# Minibinder design against acetoacetate decarboxylase

The target is a bacterial acetoacetate decarboxylase, or possibly one domain of it.

Target sequence: MHASPWIHRSFTAPFTTTGRSALVPPPPWHYAGWLLNVAFRFDAAAAAALVPPAAGQATGRGCVHFADWQATTDGHELLDPVMAQYRETIVVLELERPDGSRCMYCPAIWVDQDISMLRGLLQGWPKKMGSTWLTRSLPLDHPAAAPCRAGSRLGASLAVKDRRVLEARATLTGRPGLPLGFLAQPTIGAVGWPDLRQPRQLPEITLLRADIQGRVGGDWFDAEATLHLLPHPAEDIGLLGELSAEQASAGWLGITVTGALDV

The site centers on a loop running from Gly174 to Pro186. It also includes a strand and loop from Arg209 to Trp220, and a short stretch from Asp99 to Arg102. The binder has 89 residues and faces the site mainly with helices 2 and 3.

Starting binder sequence: SSSSRRRDEAWDRFMELAERIRRDGVTDRALTEFQDAFREFFRALADEMDEDPSDQDELRRQAREAERIFYDIMFNGNGGDDDDDRRRR

Here is the predicted structure of the unmutated complex.
Amino acid sequence: MHASPWIHRSFTAPFTTTGRSALVPPPPWHYAGWLLNVAFRFDAAAAAALVPPAAGQATGRGCVHFADWQATTDGHELLDPVMAQYRETIVVLELERPDGSRCMYCPAIWVDQDISMLRGLLQGWPKKMGSTWLTRSLPLDHPAAAPCRAGSRLGASLAVKDRRVLEARATLTGRPGLPLGFLAQPTIGAVGWPDLRQPRQLPEITLLRADIQGRVGGDWFDAEATLHLLPHPAEDIGLLGELSAEQASAGWLGITVTGALDV
Amino acid sequence: SSSSRRRDEAWDRFMELAERIRRDGVTDRALTEFQDAFREFFRALADEMDEDPSDQDELRRQAREAERIFYDIMFNGNGGDDDDDRRRR
């Protein structure tokens, strides 16, 4: 009698020979969503605690994205929306890279779904759990619809452990808007994992860039917005201080993540 | 008008950079210049819409076309990506 070798098929834990239990399947990961984006200014020196120097120097510009996503690998998750749907708040800061080019860096990001959280941690999005809400825009002539036209009002918020961290309010202007933040620039982030066999040793970090492809979308709709950052005992994003809202936009898009690239 | 001239000049620069990237391939510096041209086009377009708020259908169509070209170059692999010749360190 002889035993066959045990060969697992899991991209992530749990590891099984079927791979069905894996929390995250391999890419490509397809996303479609509705976003409210608020560009802001902040004191560039305030980013010193949040941005590793190897990534670059903060320019004093950033963006908050509030997103209502649905994600799929091969379409099957769309038949079971609890596997596909999640909401997300993304903070990105613009950097000037050592070579003089510009990019975004993500120091903070929150989701309300475990699959999305692990996907992000694999590619340099430092995801934590948080509760994001934003006004949906429905293509209806109705008082509850907030259609994409001048005067429509959109709100958004992030709460972490039952305390608000970010609040935004926006009014659509009727002008074409811009893709802002990570929608318009490559984004880098830091990945690092502790080794509990060395329980006191902090991880080394590596900078990665998500390999985002396959962008499709409709129009962006310009907005005037306010943005408020609230103190929270477990969130270093508060070190940025007061955020001064600039341009804002809302719209739908689809993107695909195929992997990650060295920075 | 001066806003219309500014928009036309910004559009021409945007299109020139897009064509250069398609022809010569992508670099991080070329993408930064392209992003700046895209933003300048939208600033000029917005100024023109504020200056003359009447019939804006042509401006909206041009904005949609600019966005389509922008994302084709930045994210969809149509920007002359020449990965075999470019390495990151």

All structures and outcomes here are computed predictions, and none comes from an experiment. Each mutant is compared with the parent sequence, meaning the best design up to that point. Below, residues numbered 99 or higher belong to the target, and lower numbers to the binder.

## Helix 3 and the Arg102 flank

M74F is predicted to be deleterious. The binder's Met74 only grazes target Ala184 and Pro186, and with phenylalanine there the binder has no reliable placement. A rigid ring may be hard to accommodate in this setting, but the contacts do not establish a cause.

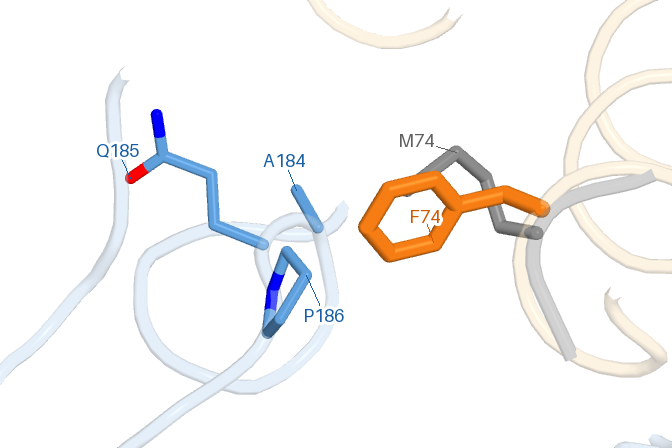
M74F overlaid on the parent's pose near Ala184, Gln185 and Pro186, with the old side chain gray, the new one orange and target residues blue. Throughout, dashed lines are the polar contacts of just the one model drawn; the text follows the consensus of the predictions, so the two can differ.

The double mutant T32Y/F75V also has a deleterious predicted effect. In the parent sequence, Thr32 hydrogen bonds to the backbone of target Arg102, while Phe75 rests against Leu183, Ile212 and Arg215. The mutant's pose is uncertain. Either enlarging the threonine or shrinking the ring could be responsible.

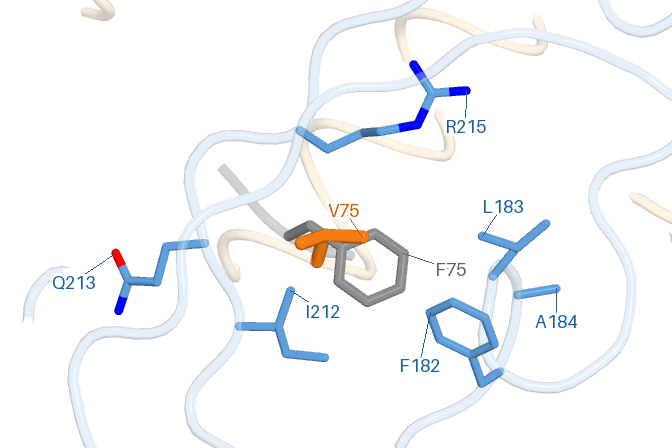
F75V overlaid on the parent's pose, with target Leu183, Ile212 and Arg215.

D36Y is predicted to be deleterious. The binder's Asp36 forms a salt bridge with target Arg102, a pairing that uncharged tyrosine cannot keep. No dependable pose emerges, so the lost charge is a plausible cause, though added bulk may also matter.

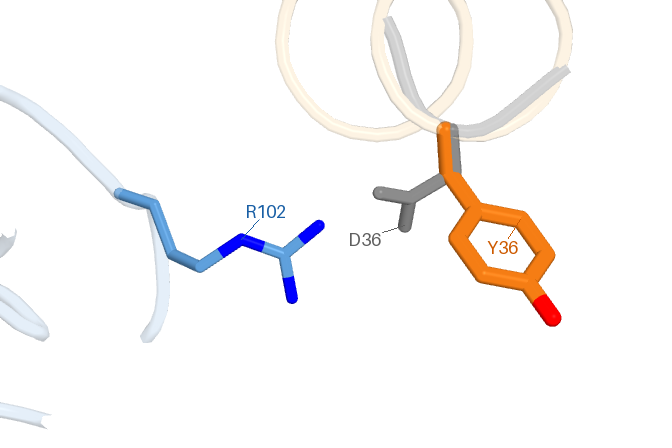
D36Y overlaid on the parent's pose beside target Arg102.

## The surface between Leu183 and Arg215

Y71D is predicted to be strongly beneficial, and it enters the parent sequence. Tyr71 on helix 3 lies against target Pro179, Leu183 and Arg215 and hydrogen bonds to the Leu183 backbone. Aspartate keeps only the Arg215 contact, but adds a salt bridge to it. Nearby, the binder's Glu67 gains a hydrogen bond to the Asp219 backbone, and Phe70 reaches Pro179. A small acid appears to suit this spot, matching the arginine's charge and perhaps letting its neighbors settle.

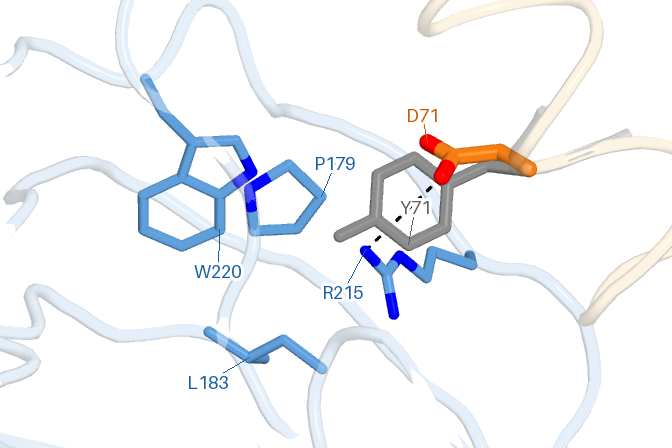
Y71D with target Pro179, Leu183, Arg215 and Trp220.

For R60F/F75H, the prediction is strongly deleterious. The binder's Arg60 hydrogen bonds to the backbone of target Gly174, and Phe75 now touches Leu183, Ala184 and Arg215. Phenylalanine has no side-chain donor to stand in for the arginine, and histidine is more polar than the ring it replaces. The mutant cannot be placed with confidence, and neither replacement can be singled out.

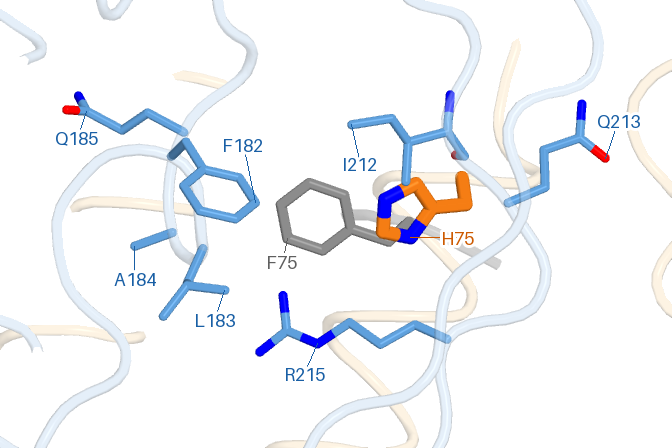
F75H among target residues including Leu183, Ala184 and Arg215.

Q35Y/F75W is predicted to be beneficial, and both replacements are carried forward. On helix 2, Gln35 hydrogen bonds to target Gln185, whereas tyrosine lies against Ala184 and Gln185. Trp75 retains the contacts of Phe75, extends to Gln185 and hydrogen bonds to the Leu183 backbone. The binder gives up packing between Met74 and Pro186, and between Asn76 and Arg215. Broader aromatic coverage of the loop probably outweighs these losses, although the share of each replacement is unknown.

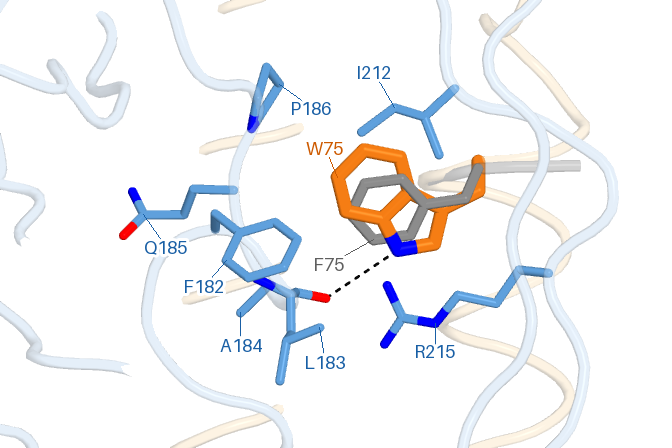
F75W with target Leu183, Ala184, Gln185, Arg215 and their neighbors.

## Beside Arg102 and Asp219

D36S is predicted to be deleterious. Serine loses the salt bridge to target Arg102 and finds no lasting contact of its own. The binder's Arg39 is no longer close to the like-charged Arg102, but that does not compensate. Since small and large uncharged residues both do worse than aspartate, the negative charge is probably what counts.

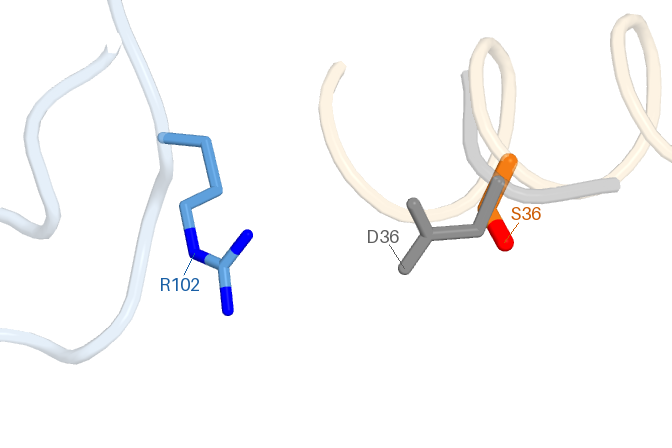
D36S beside target Arg102.

A beneficial effect is predicted for E67Y, which joins the parent sequence. Glu67 touches target Gly218 and hydrogen bonds to Trp220 and the Asp219 backbone, but it also puts its charge near that of Asp219. Tyrosine sits against Asp219 and Trp220 and hydrogen bonds to the backbones of Gly177 and Trp220, linking the two target loops. Elsewhere on the binder, Arg64 forms a salt bridge with Asp219, Tyr35 hydrogen bonds to the Pro179 backbone, and Arg39 meets Leu178. Relief of repulsion and the new link likely both contribute.

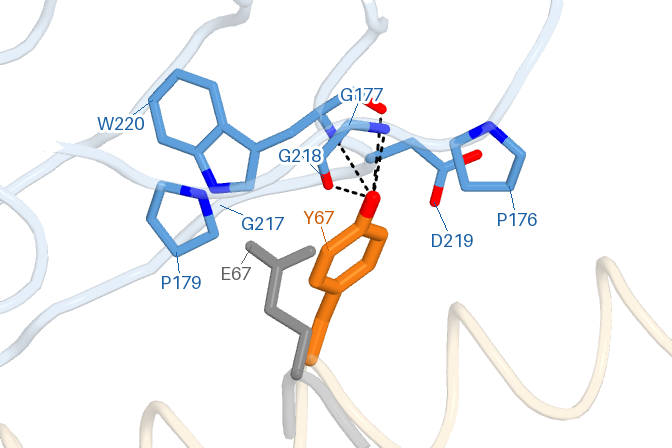
E67Y with target Gly177, Asp219, Trp220 and nearby loop residues.

## The loop from Pro176 to Gln185

F70I/R87N is predicted to be deleterious. The binder's Phe70 covers target Pro179 and Ala184, while Arg87, in the tail, only brushes Asp211 and Leu261. Neither new residue holds a steady contact, though Trp75 picks up Pro186. Loss of the ring's reach seems the likelier cause, but the replacements are not tested separately.

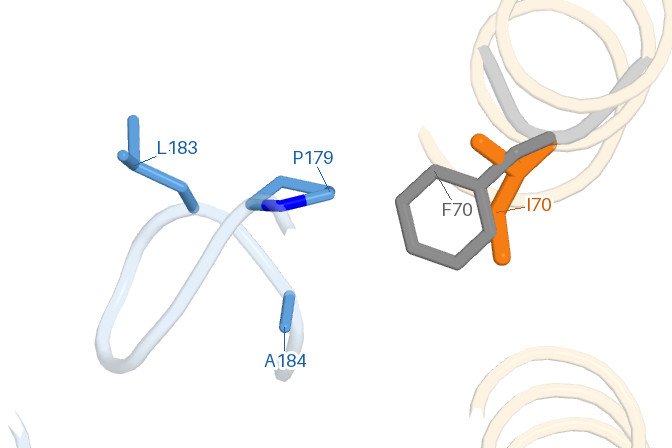
F70I near target Pro179, Leu183 and Ala184.

F42I comes out neutral in the prediction and is not kept. Phe42 on helix 2 spans target Pro176, Gly177 and Leu178, and isoleucine retains the proline and leucine. The binder's Ala46 gains packing against Arg175, Asp47 forms a salt bridge with the same arginine, and Trp75 reaches Pro186. These gains may offset the smaller side chain.

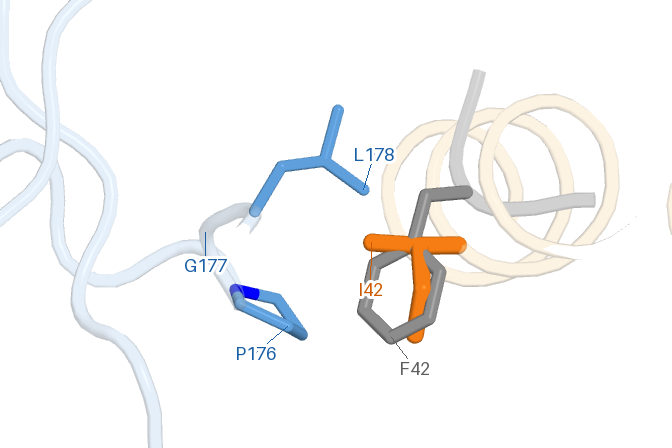
F42I against target Pro176, Gly177 and Leu178.

Y35F/D71F is predicted to be strongly deleterious. Phe35 still rests on target Ala184 and Gln185, but lacks the hydroxyl for bonding to the Pro179 backbone. Phe71 touches Pro179, Arg215 and Trp220 at the cost of the Arg215 salt bridge. The binder's Tyr67 gains Pro179, while Arg29 leaves Ser101. Extra nonpolar contact apparently cannot replace the polar interactions. This agrees with the preference for aspartate over tyrosine at 71, although Y35F may share the blame.

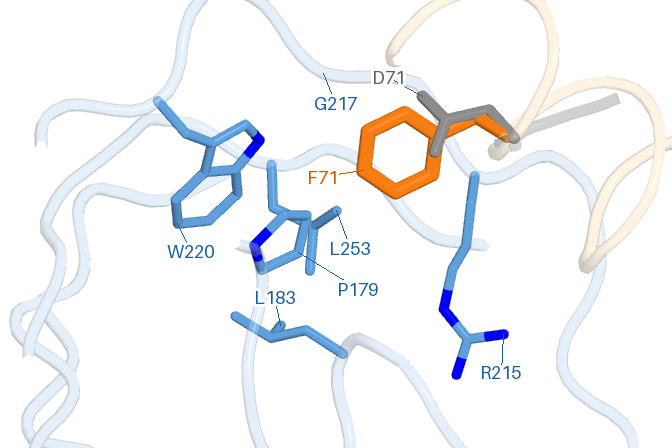
D71F with target Pro179, Arg215, Trp220 and their neighbors.

## Helix 2 near Asp99 and Ser101

The predicted effect of R29K is neutral, so the parent sequence keeps its arginine. Arg29 touches target Ser101 and hydrogen bonds to the Asp99 backbone. Lysine preserves the positive charge and the Ser101 contact without that bond, suggesting that the bond contributes little.

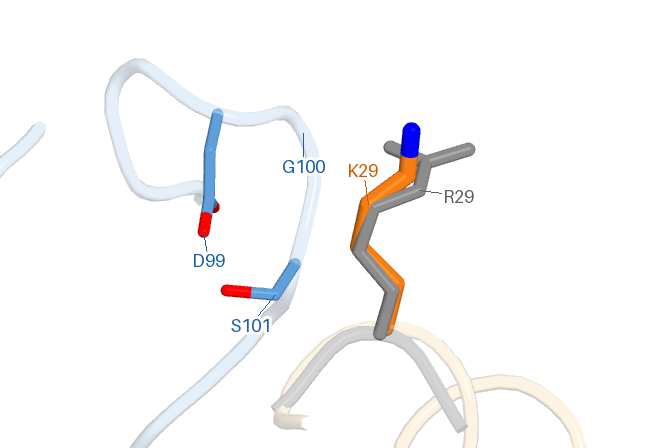
R29K beside target Asp99, Gly100 and Ser101.

D28E/Y35K is predicted to be deleterious. The binder's Asp28 forms a salt bridge with target Arg209 while sitting near the like-charged Asp99, and glutamate touches Ser101 instead. Lys35 hydrogen bonds to Gln185 but loses the tyrosine's packing and its bond to Pro179. Arg29 also lets go of Asp99 and Ser101, and Thr32 loses its bond to Arg102, while Trp75 gains Pro186. This part of helix 2 seems to loosen, and either replacement could be the reason.

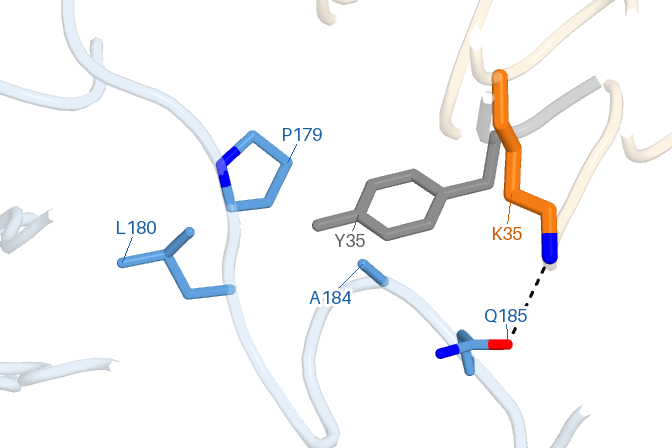
Y35K near target Pro179, Leu180, Ala184 and Gln185.

## The far end of helix 3

In the current parent sequence, M74F is predicted to be neutral and is not adopted. Methionine makes only glancing contact with target Ala184, Gln185 and Pro186, whereas phenylalanine settles against these and Leu183. However, the neighboring Trp75 loses Ala184 and Gln185 and picks up Ile255. The binder's Asp28 also ends up clear of Asp99. The rings may be competing for one surface, and the contrast with the earlier M74F mutant shows that a replacement's effect depends on its background.

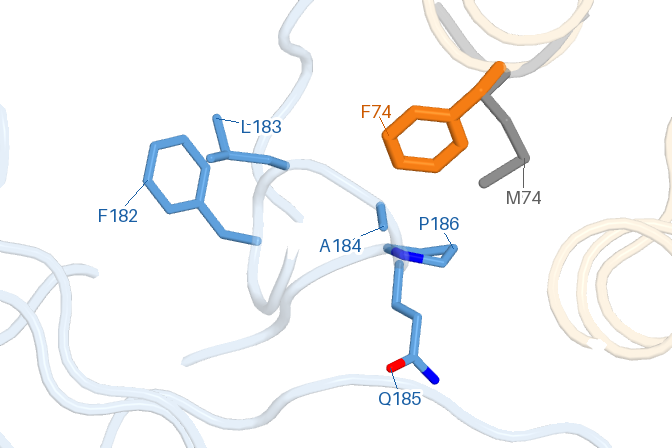
M74F along the target loop from Phe182 to Pro186.

N76R likewise makes no clear predicted difference and is left out. The binder's Asn76 nestles against target Gly214 and Arg215 and hydrogen bonds to their backbones. Arginine makes no persistent contact, and Trp75 loses Gln185. The contacts do not explain why these losses cost so little.

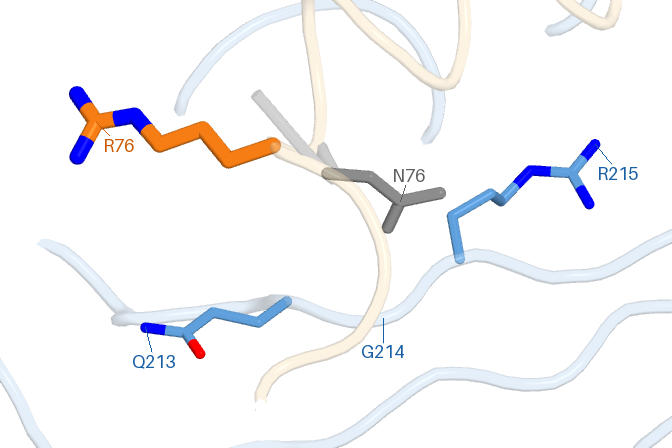
N76R beside target Gln213, Gly214 and Arg215.

## Between Gly177 and Trp220

F42L/Y67F is predicted to be deleterious. Leu42 keeps target Leu178 but loses Pro176 and Gly177. Phe67 still lies against Asp219 and Trp220 and adds Pro176, yet lacks the tyrosine's hydrogen bonds to the Gly177 and Trp220 backbones. Both replacements remove interactions with the same loop, so the result cannot be assigned to the missing hydroxyl alone.

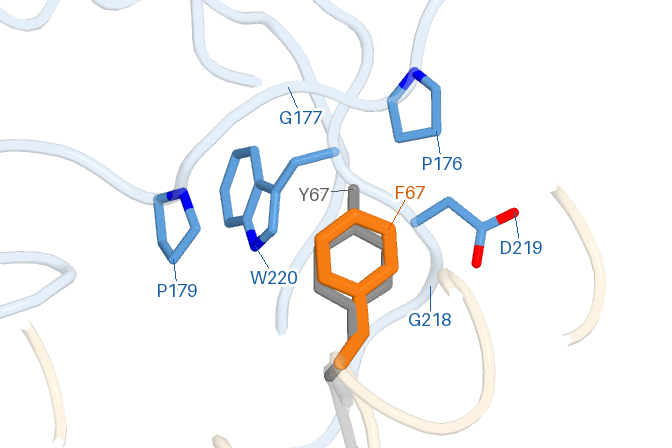
Y67F with target Pro176, Gly177, Asp219, Trp220 and nearby residues.

The prediction for Y67R is deleterious as well. Arginine touches only target Trp220, dropping the backbone hydrogen bonds and forming no salt bridge with Asp219. The binder also loses the interactions that arrived with Tyr67: Tyr35 with Pro179, Arg39 with Leu178, and Arg64 with Asp219. With tyrosine favored over both charges, its shape and hydrogen bonding probably matter more than charge pairing here.

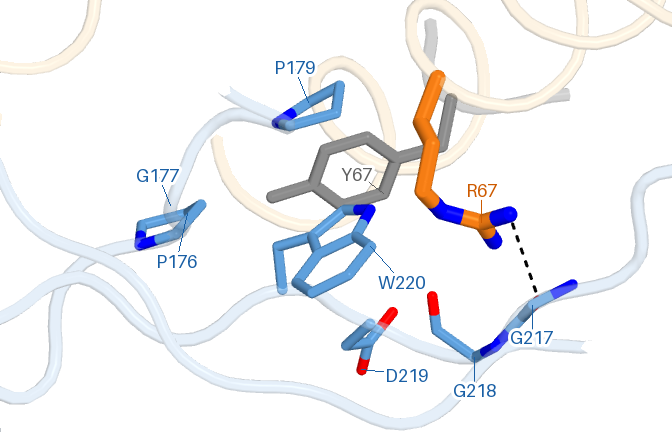
Y67R with target Gly177, Asp219, Trp220 and surrounding residues.

## The complex and the site's preferences

The best design overall carries Q35Y/E67Y/Y71D/F75W. It is predicted to be far better than the starting binder, with a confidently modelled interface.

Final binder sequence: SSSSRRRDEAWDRFMELAERIRRDGVTDRALTEFYDAFREFFRALADEMDEDPSDQDELRRQAREAYRIFDDIMWNGNGGDDDDDRRRR

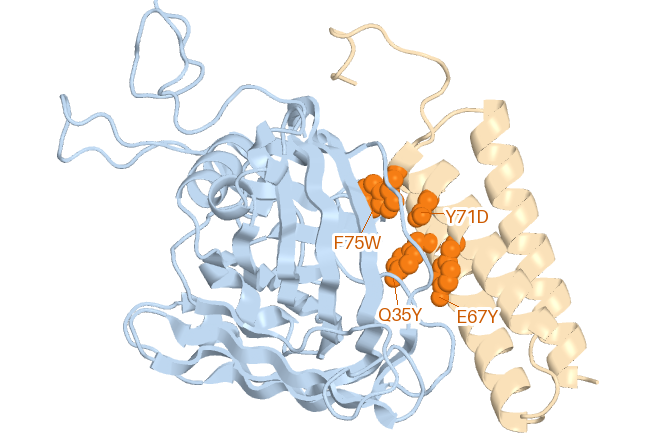
The final complex, with the target pale blue, the binder pale orange and side chains that differ from the start as orange spheres.

The predictions favor acids opposite the target's arginines, with binder Asp71 facing Arg215 and Asp36 facing Arg102. They also favor aromatic residues that can hydrogen bond to the target's loop backbone. Tyr67, linking Gly177 and Trp220, is the clearest case. Trp75 at Leu183 and Tyr35 at Pro179 fit the pattern, though they are introduced together.

Binder position 42 suits a hydrophobic residue that reaches both Pro176 and Leu178, either phenylalanine or isoleucine. Phe70, Arg60, Thr32 and Asp28 seem worth keeping, on the weaker evidence of double mutants. In the final background, positions 29, 74 and 76 tolerate the replacements tried, without benefit.

The predictions argue against an aromatic ring at 71, an uncharged residue at 36, and glutamate or arginine at 67. Less firmly, they disfavor a smaller side chain at 75 and the loss of the tyrosine hydroxyl at 35 or 67.